# Mutating a minibinder against a NUDIX hydrolase

The target was a NUDIX hydrolase from Actinomycetota.

Target sequence: MSDGACEHRDVVVHPGAVGVIAIDNEDRIVMIRQYRHPVRRYLWEVPAGIKDVTDEPPLETARRELAEEAGLQAGRWDRLLDFFASPGGSNEEITVFLARELSETDRPEDFVASAEELDLEVRRVPLDDALVAVQAGRIRNSIAVAGILAAALARASDWRALRPAD

Starting binder sequence: VRVYRHRNYIEIVVRENGREREIYFDYGRSSSRHVVEVTAEPDPDDPNTLRVEIRFRRGGRIVIIFRYERR

Computed backbone of the complex, before any changes:
């Protein structure tokens, strides 16, 4: 390159993140609305978070995020997909899980805030409505988009093509 | 270089060739409760490279490395 500058220096080194498609017995997924400053918008998302604990398996992060953001636990977990968020500038890898057999969690001892205390709006959205919203551009968060599409495909195959969560 | 820590994101303002460049990293409201430190230091081996580190209570880290030229 012309000046010999360090062209490879614009990078985000990231521990990774998880997302959760938590689906109930009425075929509704848990969605969360959060303001995202870089885009100056509220976005509809799914329970998600950064793998902020050294050497923690992604599934354990996903369990914690579902509990913290939605107050839920799940009896059945599967892996939907993995993807790199933006490999041109970050090594962030995102794992999205499917969580089924939902129930309200016992209050975790390490969790000091509910979704209400985190100022998150939480809703149950039919998967078909979420899919339409993705197609219409009304859901624009990458984890939510990828997860909803993957969940719709998995449902179309009667949940037969799922990978192990762990 | 100025780093502004907000509740759920950081804002990095870098002066580069007489211009300000604003860079945001949004780690979300849930994860923000676990951030214990944000540092920003020039790379000792490359003074035109800024290393910003976000440290979480339980050991996770985000490192943002980007090039800048002058204040």

All structures and binding outcomes described here were computed, not measured.

## The binder's strands

The first variant made two mutations in the starting binder, F56A and F66N. F56, in strand 5, had rested against the target's I50 and D52, and F66, in strand 6, against its D10. The variant was predicted to bind worse. The binder shifted, A56 made no lasting contact, and N66 only grazed target V11 and V13. Losing aromatic bulk probably loosened the fit, though either mutation could have been responsible. The starting design remained the baseline, the best design so far and the parent of the next variant.

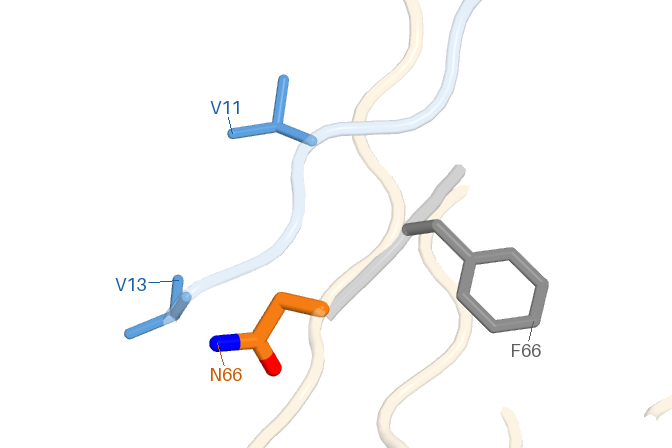
F66N near target V11 and V13, with the old binder overlaid on the new pose, the old side chain gray, the new one orange and target residues blue. These views use one predicted model apiece and draw its polar contacts as dashes; some don't hold up in repeat predictions, and the text doesn't count them.

Next came Y24F and R33E. In strand 3, Y24 had lain against target H37 and P38 and hydrogen-bonded to R40, while R33, in the helix, brushed target E68, F111, A113 and L118. The pair was predicted to be harmless but no improvement, and was not kept. F24 still met H37 and P38, and E33 had no regular partner. The tyrosine hydroxyl and its bond to R40 therefore seemed dispensable.

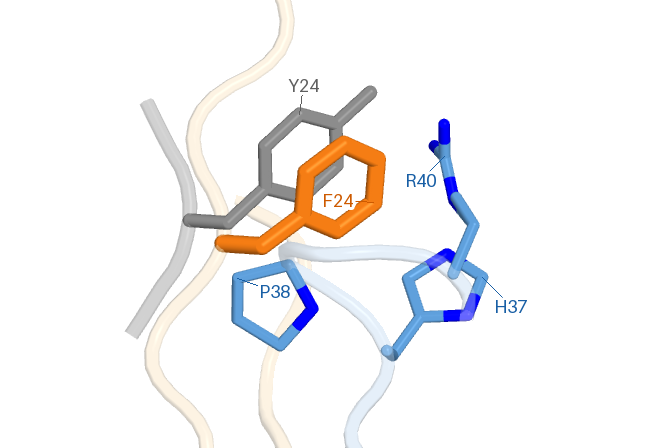
Y24F beside target H37, P38 and R40.

Y24L replaced the same tyrosine with a branched aliphatic side chain, alongside T49D at a loop position with no stable target contact. Predicted binding was worse. L24 reached target P38 but no longer H37, and D49 stayed unengaged. Since phenylalanine had been tolerated, a flat ring probably suited the target's histidine better.

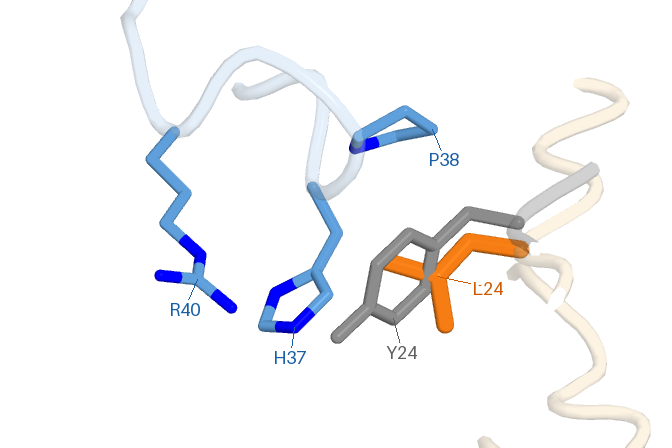
Y24L with target H37, P38 and R40.

Y9A was paired with R58N. Y9, in strand 2, had leaned on target H37 and hydrogen-bonded to it. The loop residue R58 had touched target V53 and bonded through its backbone to T54. These mutations were predicted to be harmful. The binder could not be placed reliably, so there were no new contacts to explain the result.

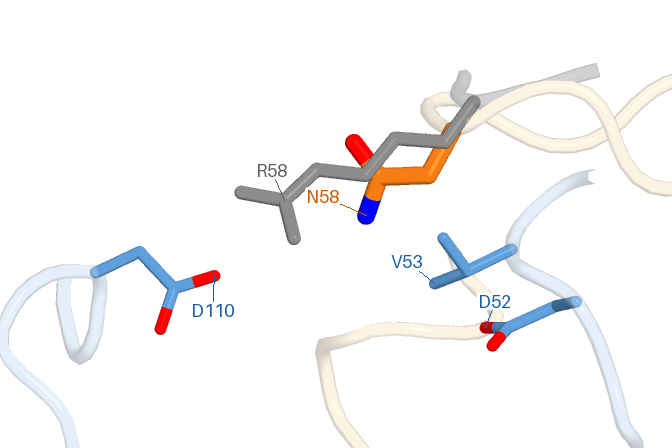
R58N near target D52, V53 and D110.

## The helix and the strand pairing

Y27L changed a loop residue that had skimmed target R36 and I50, while V63T changed a strand 6 residue whose backbone paired with target V13. This variant was predicted to bind better and became the baseline. L27 settled against I50, T63 preserved the backbone bond, and binder R7, N8 and R29 gained hydrogen bonds to the target's backbone. A hydrophobic match between leucine and isoleucine was a plausible reason, although neither mutation was tested alone.

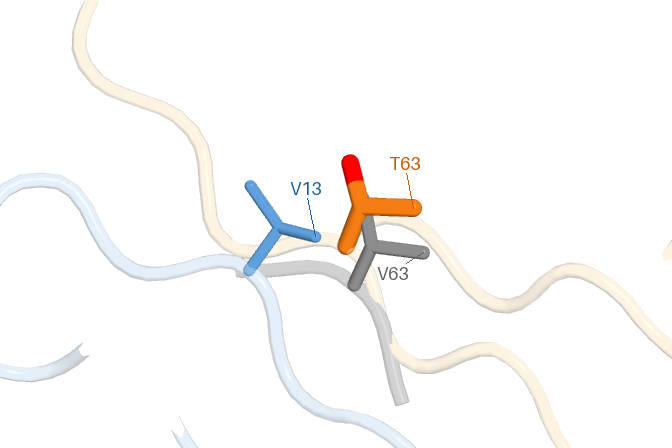
V63T alongside target V13.

H34R and I65Y followed. H34, in the helix, had only just reached target D52 and E68, and the backbone of I65, in strand 6, had paired with target V11. Together the mutations were predicted to be helpful, and both were carried forward. R34 formed salt bridges with target D52, E65 and E68, despite the target's positive R64 nearby. Y65 kept the pairing and added side-chain contact with target V13. A long, positive side chain likely suited the acidic cluster, and the ring may have helped by covering the valine.

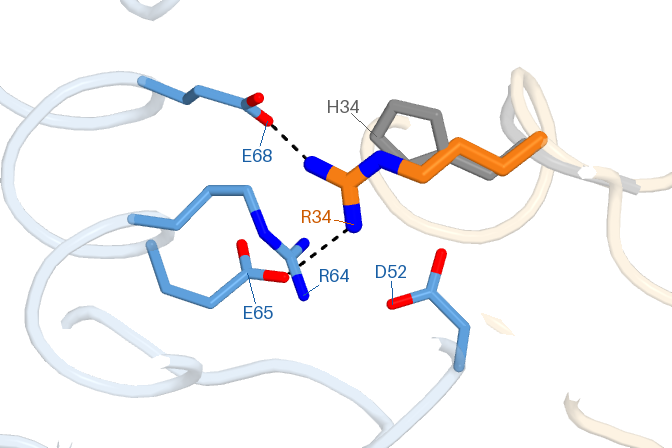
H34R among target D52, R64, E65 and E68.

R29P and S31H both altered the helix. R29 had touched target L118 and made a backbone hydrogen bond to Q34, while S31 had sat against target I50 and bonded to its backbone. The result was predicted to bind worse. P29 met target F111 and L118 but lost the Q34 bond. H31 kept the serine's contacts and added target G49, D52 and E65. However, binder L27 lost target I50, and binder S30 lost target E65 and E69, suggesting that the new contacts came at the neighbors' expense.

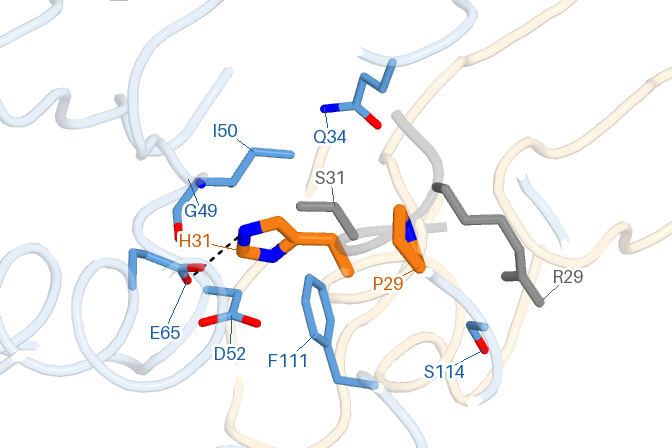
S31H and R29P with target Q34, G49, I50, D52, E65 and F111.

S31H was then combined with F66P, replacing the serine at target I50 and the ring at target D10. This combination was also predicted to be harmful. H31 bonded to target E65, binder L27 and S30 lost the same contacts as before, and P66 hardly reached D10. Proline lacks a backbone NH and generally fits strands poorly, so both mutations may have carried a cost.

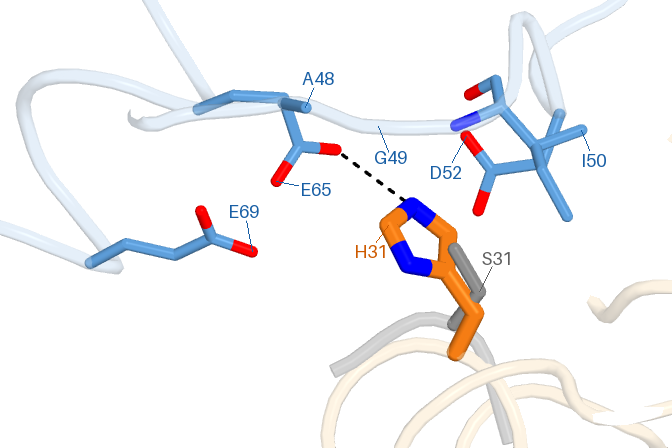
S31H near target A48, G49, I50, D52, E65 and E69.

Another variant joined S31H, at the target's I50, to R71Q at the binder's C-terminus, which had no persistent target contact. It too was predicted to bind worse. Q71 remained free, while H31 again bonded to target E65 and the losses at binder L27 and S30 recurred. With its companion making no contact, histidine was the likelier cause, perhaps through crowding.

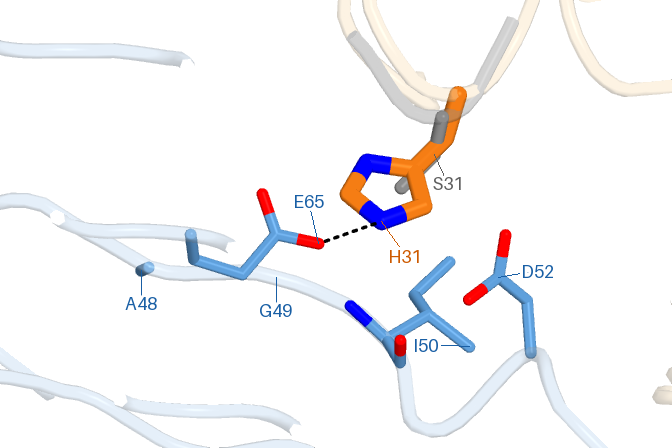
S31H beside target A48, G49, I50, D52 and E65.

S31Y put tyrosine in place of the serine at target I50, and F66P again replaced the ring at target D10. The prediction was for worse binding. Y31 contacted target G49, I50 and E65, and P66 only brushed D10. Binder L27 lost I50 once more, and binder R29 lost target Q34 and L118. The proline complicated the reading, but every larger residue tried at position 31 had coincided with L27 losing its contact.

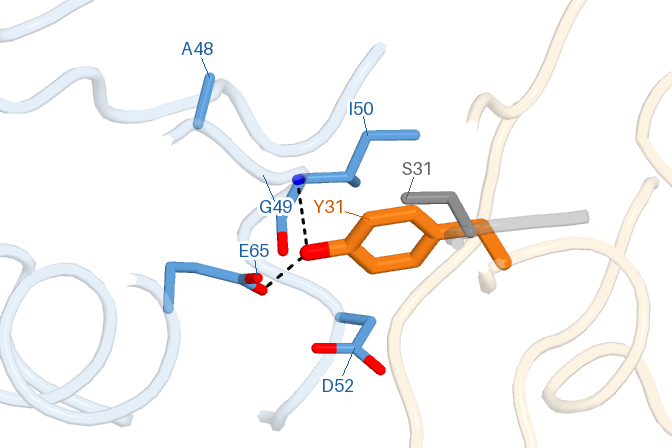
S31Y with target A48, G49, I50, D52 and E65.

## Along the target's N-terminal strand and nearby patches

F25R and R67Y came next. In this baseline, F25 in strand 3 had no consistent target partner, and R67 in strand 6 made a backbone hydrogen bond to target D10. The variant was predicted to bind better and took over as the baseline. R25 lay against target V12. Y67 paired backbone to backbone with target R9 and rested on R9 and V11, while binder E16 and Y68 picked up target H8. Longer strand pairing, and the removal of a positive charge beside R9, could explain the gain, though F25R may have shared the credit.

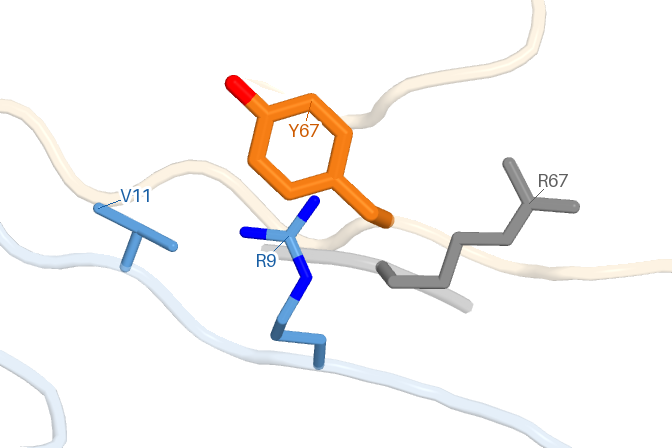
R67Y beside target R9 and V11, with the old binder overlaid on the new pose.

S30P was tried with R61V. In the helix, S30 had hydrogen-bonded to target E65 and E68 and touched E69. R61, in strand 6, had grazed target V13 and P15. The pair was predicted to be harmful. P30 met target F111 instead of the glutamates, binder S31 lost target I50, and V61 remained marginal. Proline cannot donate hydrogen bonds, which probably made it a poor partner for this acidic patch.

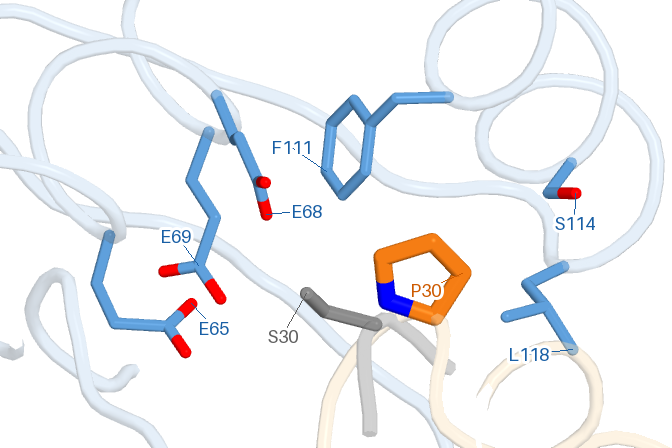
S30P near target E65, E68, E69 and F111.

Y24Q replaced the ring lying on target H37 and P38, and R61K altered the light contact with target V13 and P15. This variant was predicted to bind worse. K61 behaved much like arginine, but Q24 scarcely reached H37 and lost P38. Together with the phenylalanine and leucine variants, this suggested a preference for an aromatic residue at position 24.

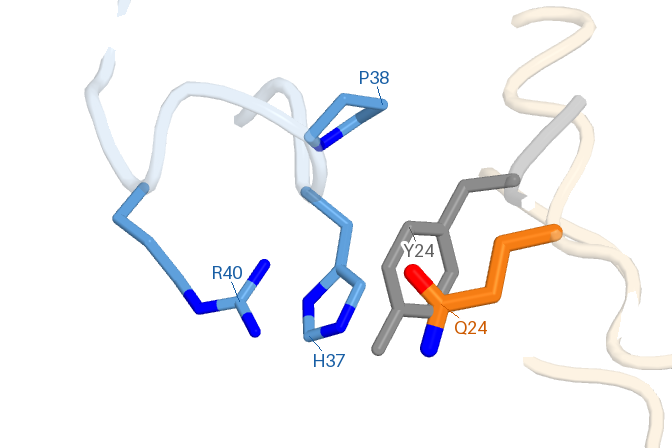
Y24Q beside target H37, P38 and R40.

R21H and R33V changed strand 3 and the helix. R21 had rested on target H8 and formed a salt bridge with D10, whereas R33 now only skimmed target E117 and L118. Binding was predicted to be far worse. H21 lost the salt bridge and hardly met H8, binder E16 also lost H8, and V33 found no lasting partner. The shorter, mostly neutral histidine probably could not replace arginine, although valine's low preference for helices may also have mattered.

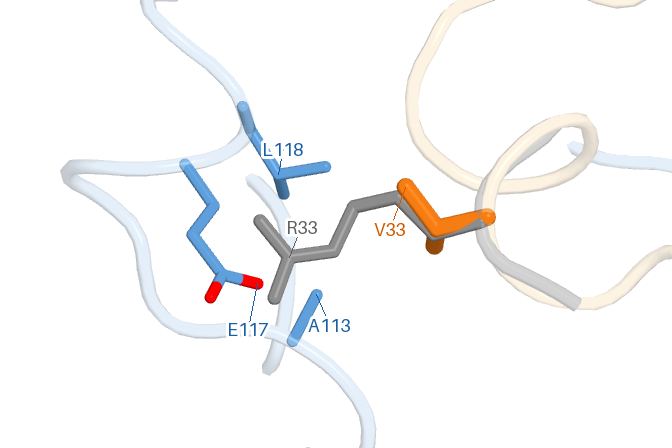
R33V near target A113, E117 and L118.

E16L and Y67L introduced leucines where E16, in strand 2, had touched target H8 and Y67 had covered target R9 and V11. They were predicted to be harmful. L16 let go of H8, and L67 kept its backbone bond and contact with R9 but lost V11. Because the pairing survived, side-chain coverage of this target strand appeared to matter as well.

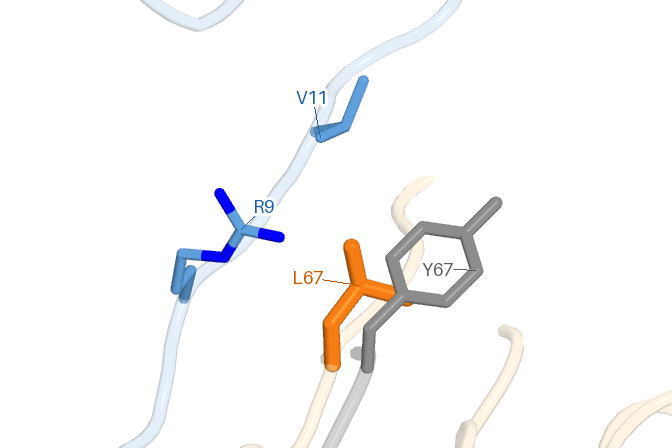
Y67L alongside target R9 and V11.

## Around the target's Q34 to P38

N17L was combined with D26L. The loop residue N17 had only brushed target C6. D26, in strand 3, had nestled against target R36 and P38, with a salt bridge to R36 and a hydrogen bond to the H37 backbone. The variant was predicted to bind far worse. L26 still touched R36 and P38 but made neither polar interaction, suggesting that shape could not substitute for the carboxylate. L17 had no stable contact, and binder E16 and R21 lost target H8, so N17L may have contributed.

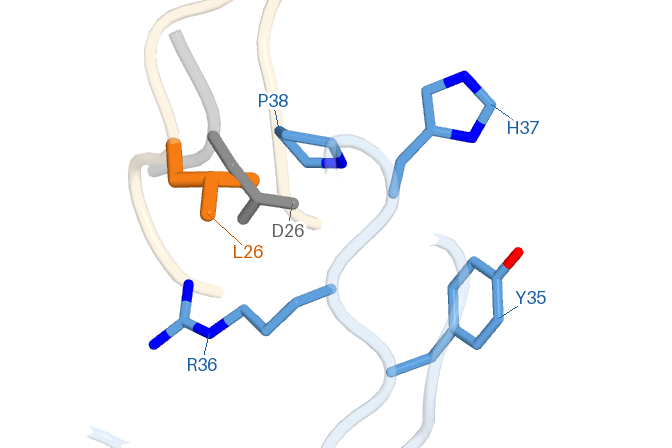
D26L with target Y35, R36, H37 and P38.

D26A and S31Y replaced the aspartate bridging to target R36 and the serine bonded to target I50. This pair was predicted to be very harmful. No dependable binding arrangement emerged, so contacts could not explain why. The outcome was nonetheless consistent with earlier variants that removed the charge at position 26 or enlarged position 31.

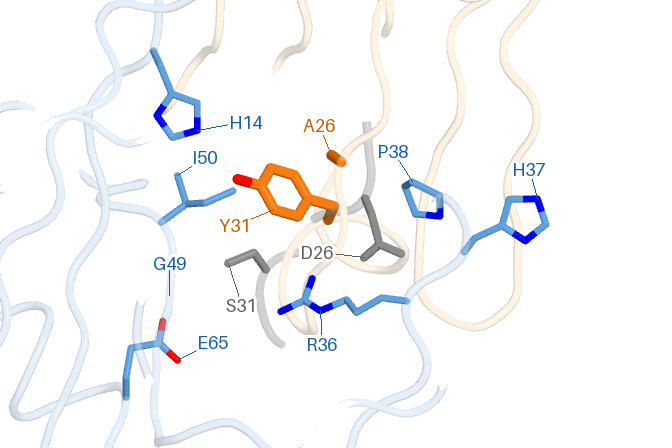
S31Y and D26A, overlaid on the earlier design's pose, near target R36, H37, P38, G49, I50 and E65.

R29Y came with Y65L. R29 had bonded through its backbone to target Q34 and lain against L118 and L120, while Y65 had paired with target V11 and covered V13. The variant was predicted to bind worse. Y29 kept the arginine's contacts and added target F111 and S114, whereas L65 kept the pairing but lost V13. Losing the ring at position 65 may have outweighed the additions, but the contacts did not settle the cause.

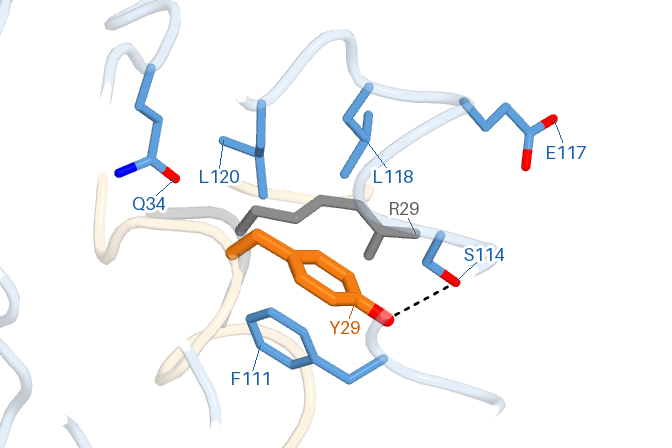
R29Y among target Q34, F111, S114, E117, L118 and L120.

## The whole interface

The best design carried F25R, Y27L, H34R, V63T, I65Y and R67Y. It was predicted to bind far better than the starting binder, with a confidently modelled interface.

Final binder sequence: VRVYRHRNYIEIVVRENGREREIYRDLGRSSSRRVVEVTAEPDPDDPNTLRVEIRFRRGGRITIYFYYERR

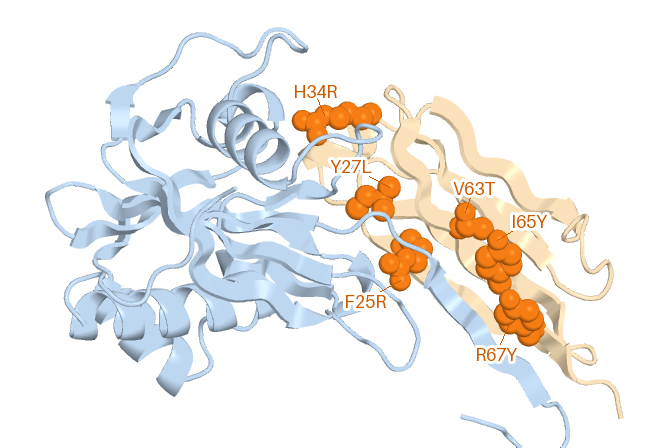
The final complex, with the target pale blue, the binder pale orange and side chains that differ from the start as orange spheres.

The predictions favored a binder whose strand 6 paired with the target's strand from E7 to V13, with tyrosines at binder positions 65 and 67 covering target V13, V11 and R9. Nearby, they favored arginine at binder position 21 opposite target D10. At the target's R36 to P38, they favored aspartate at binder position 26 and an aromatic ring at 24. The acidic cluster of target D52, E65 and E68 suited arginine at binder position 34 and a small hydrogen-bond donor at 30, while target I50 suited leucine at 27 beside serine at 31.

Because mutations came in pairs, these individual preferences remained inferences. The predictions argued against removing the charges at binder positions 21 and 26, enlarging 31, stripping the rings from 9, 56 or 66, and putting proline into the helix or paired strand. They favored side chains that added contacts while leaving room for their neighbors.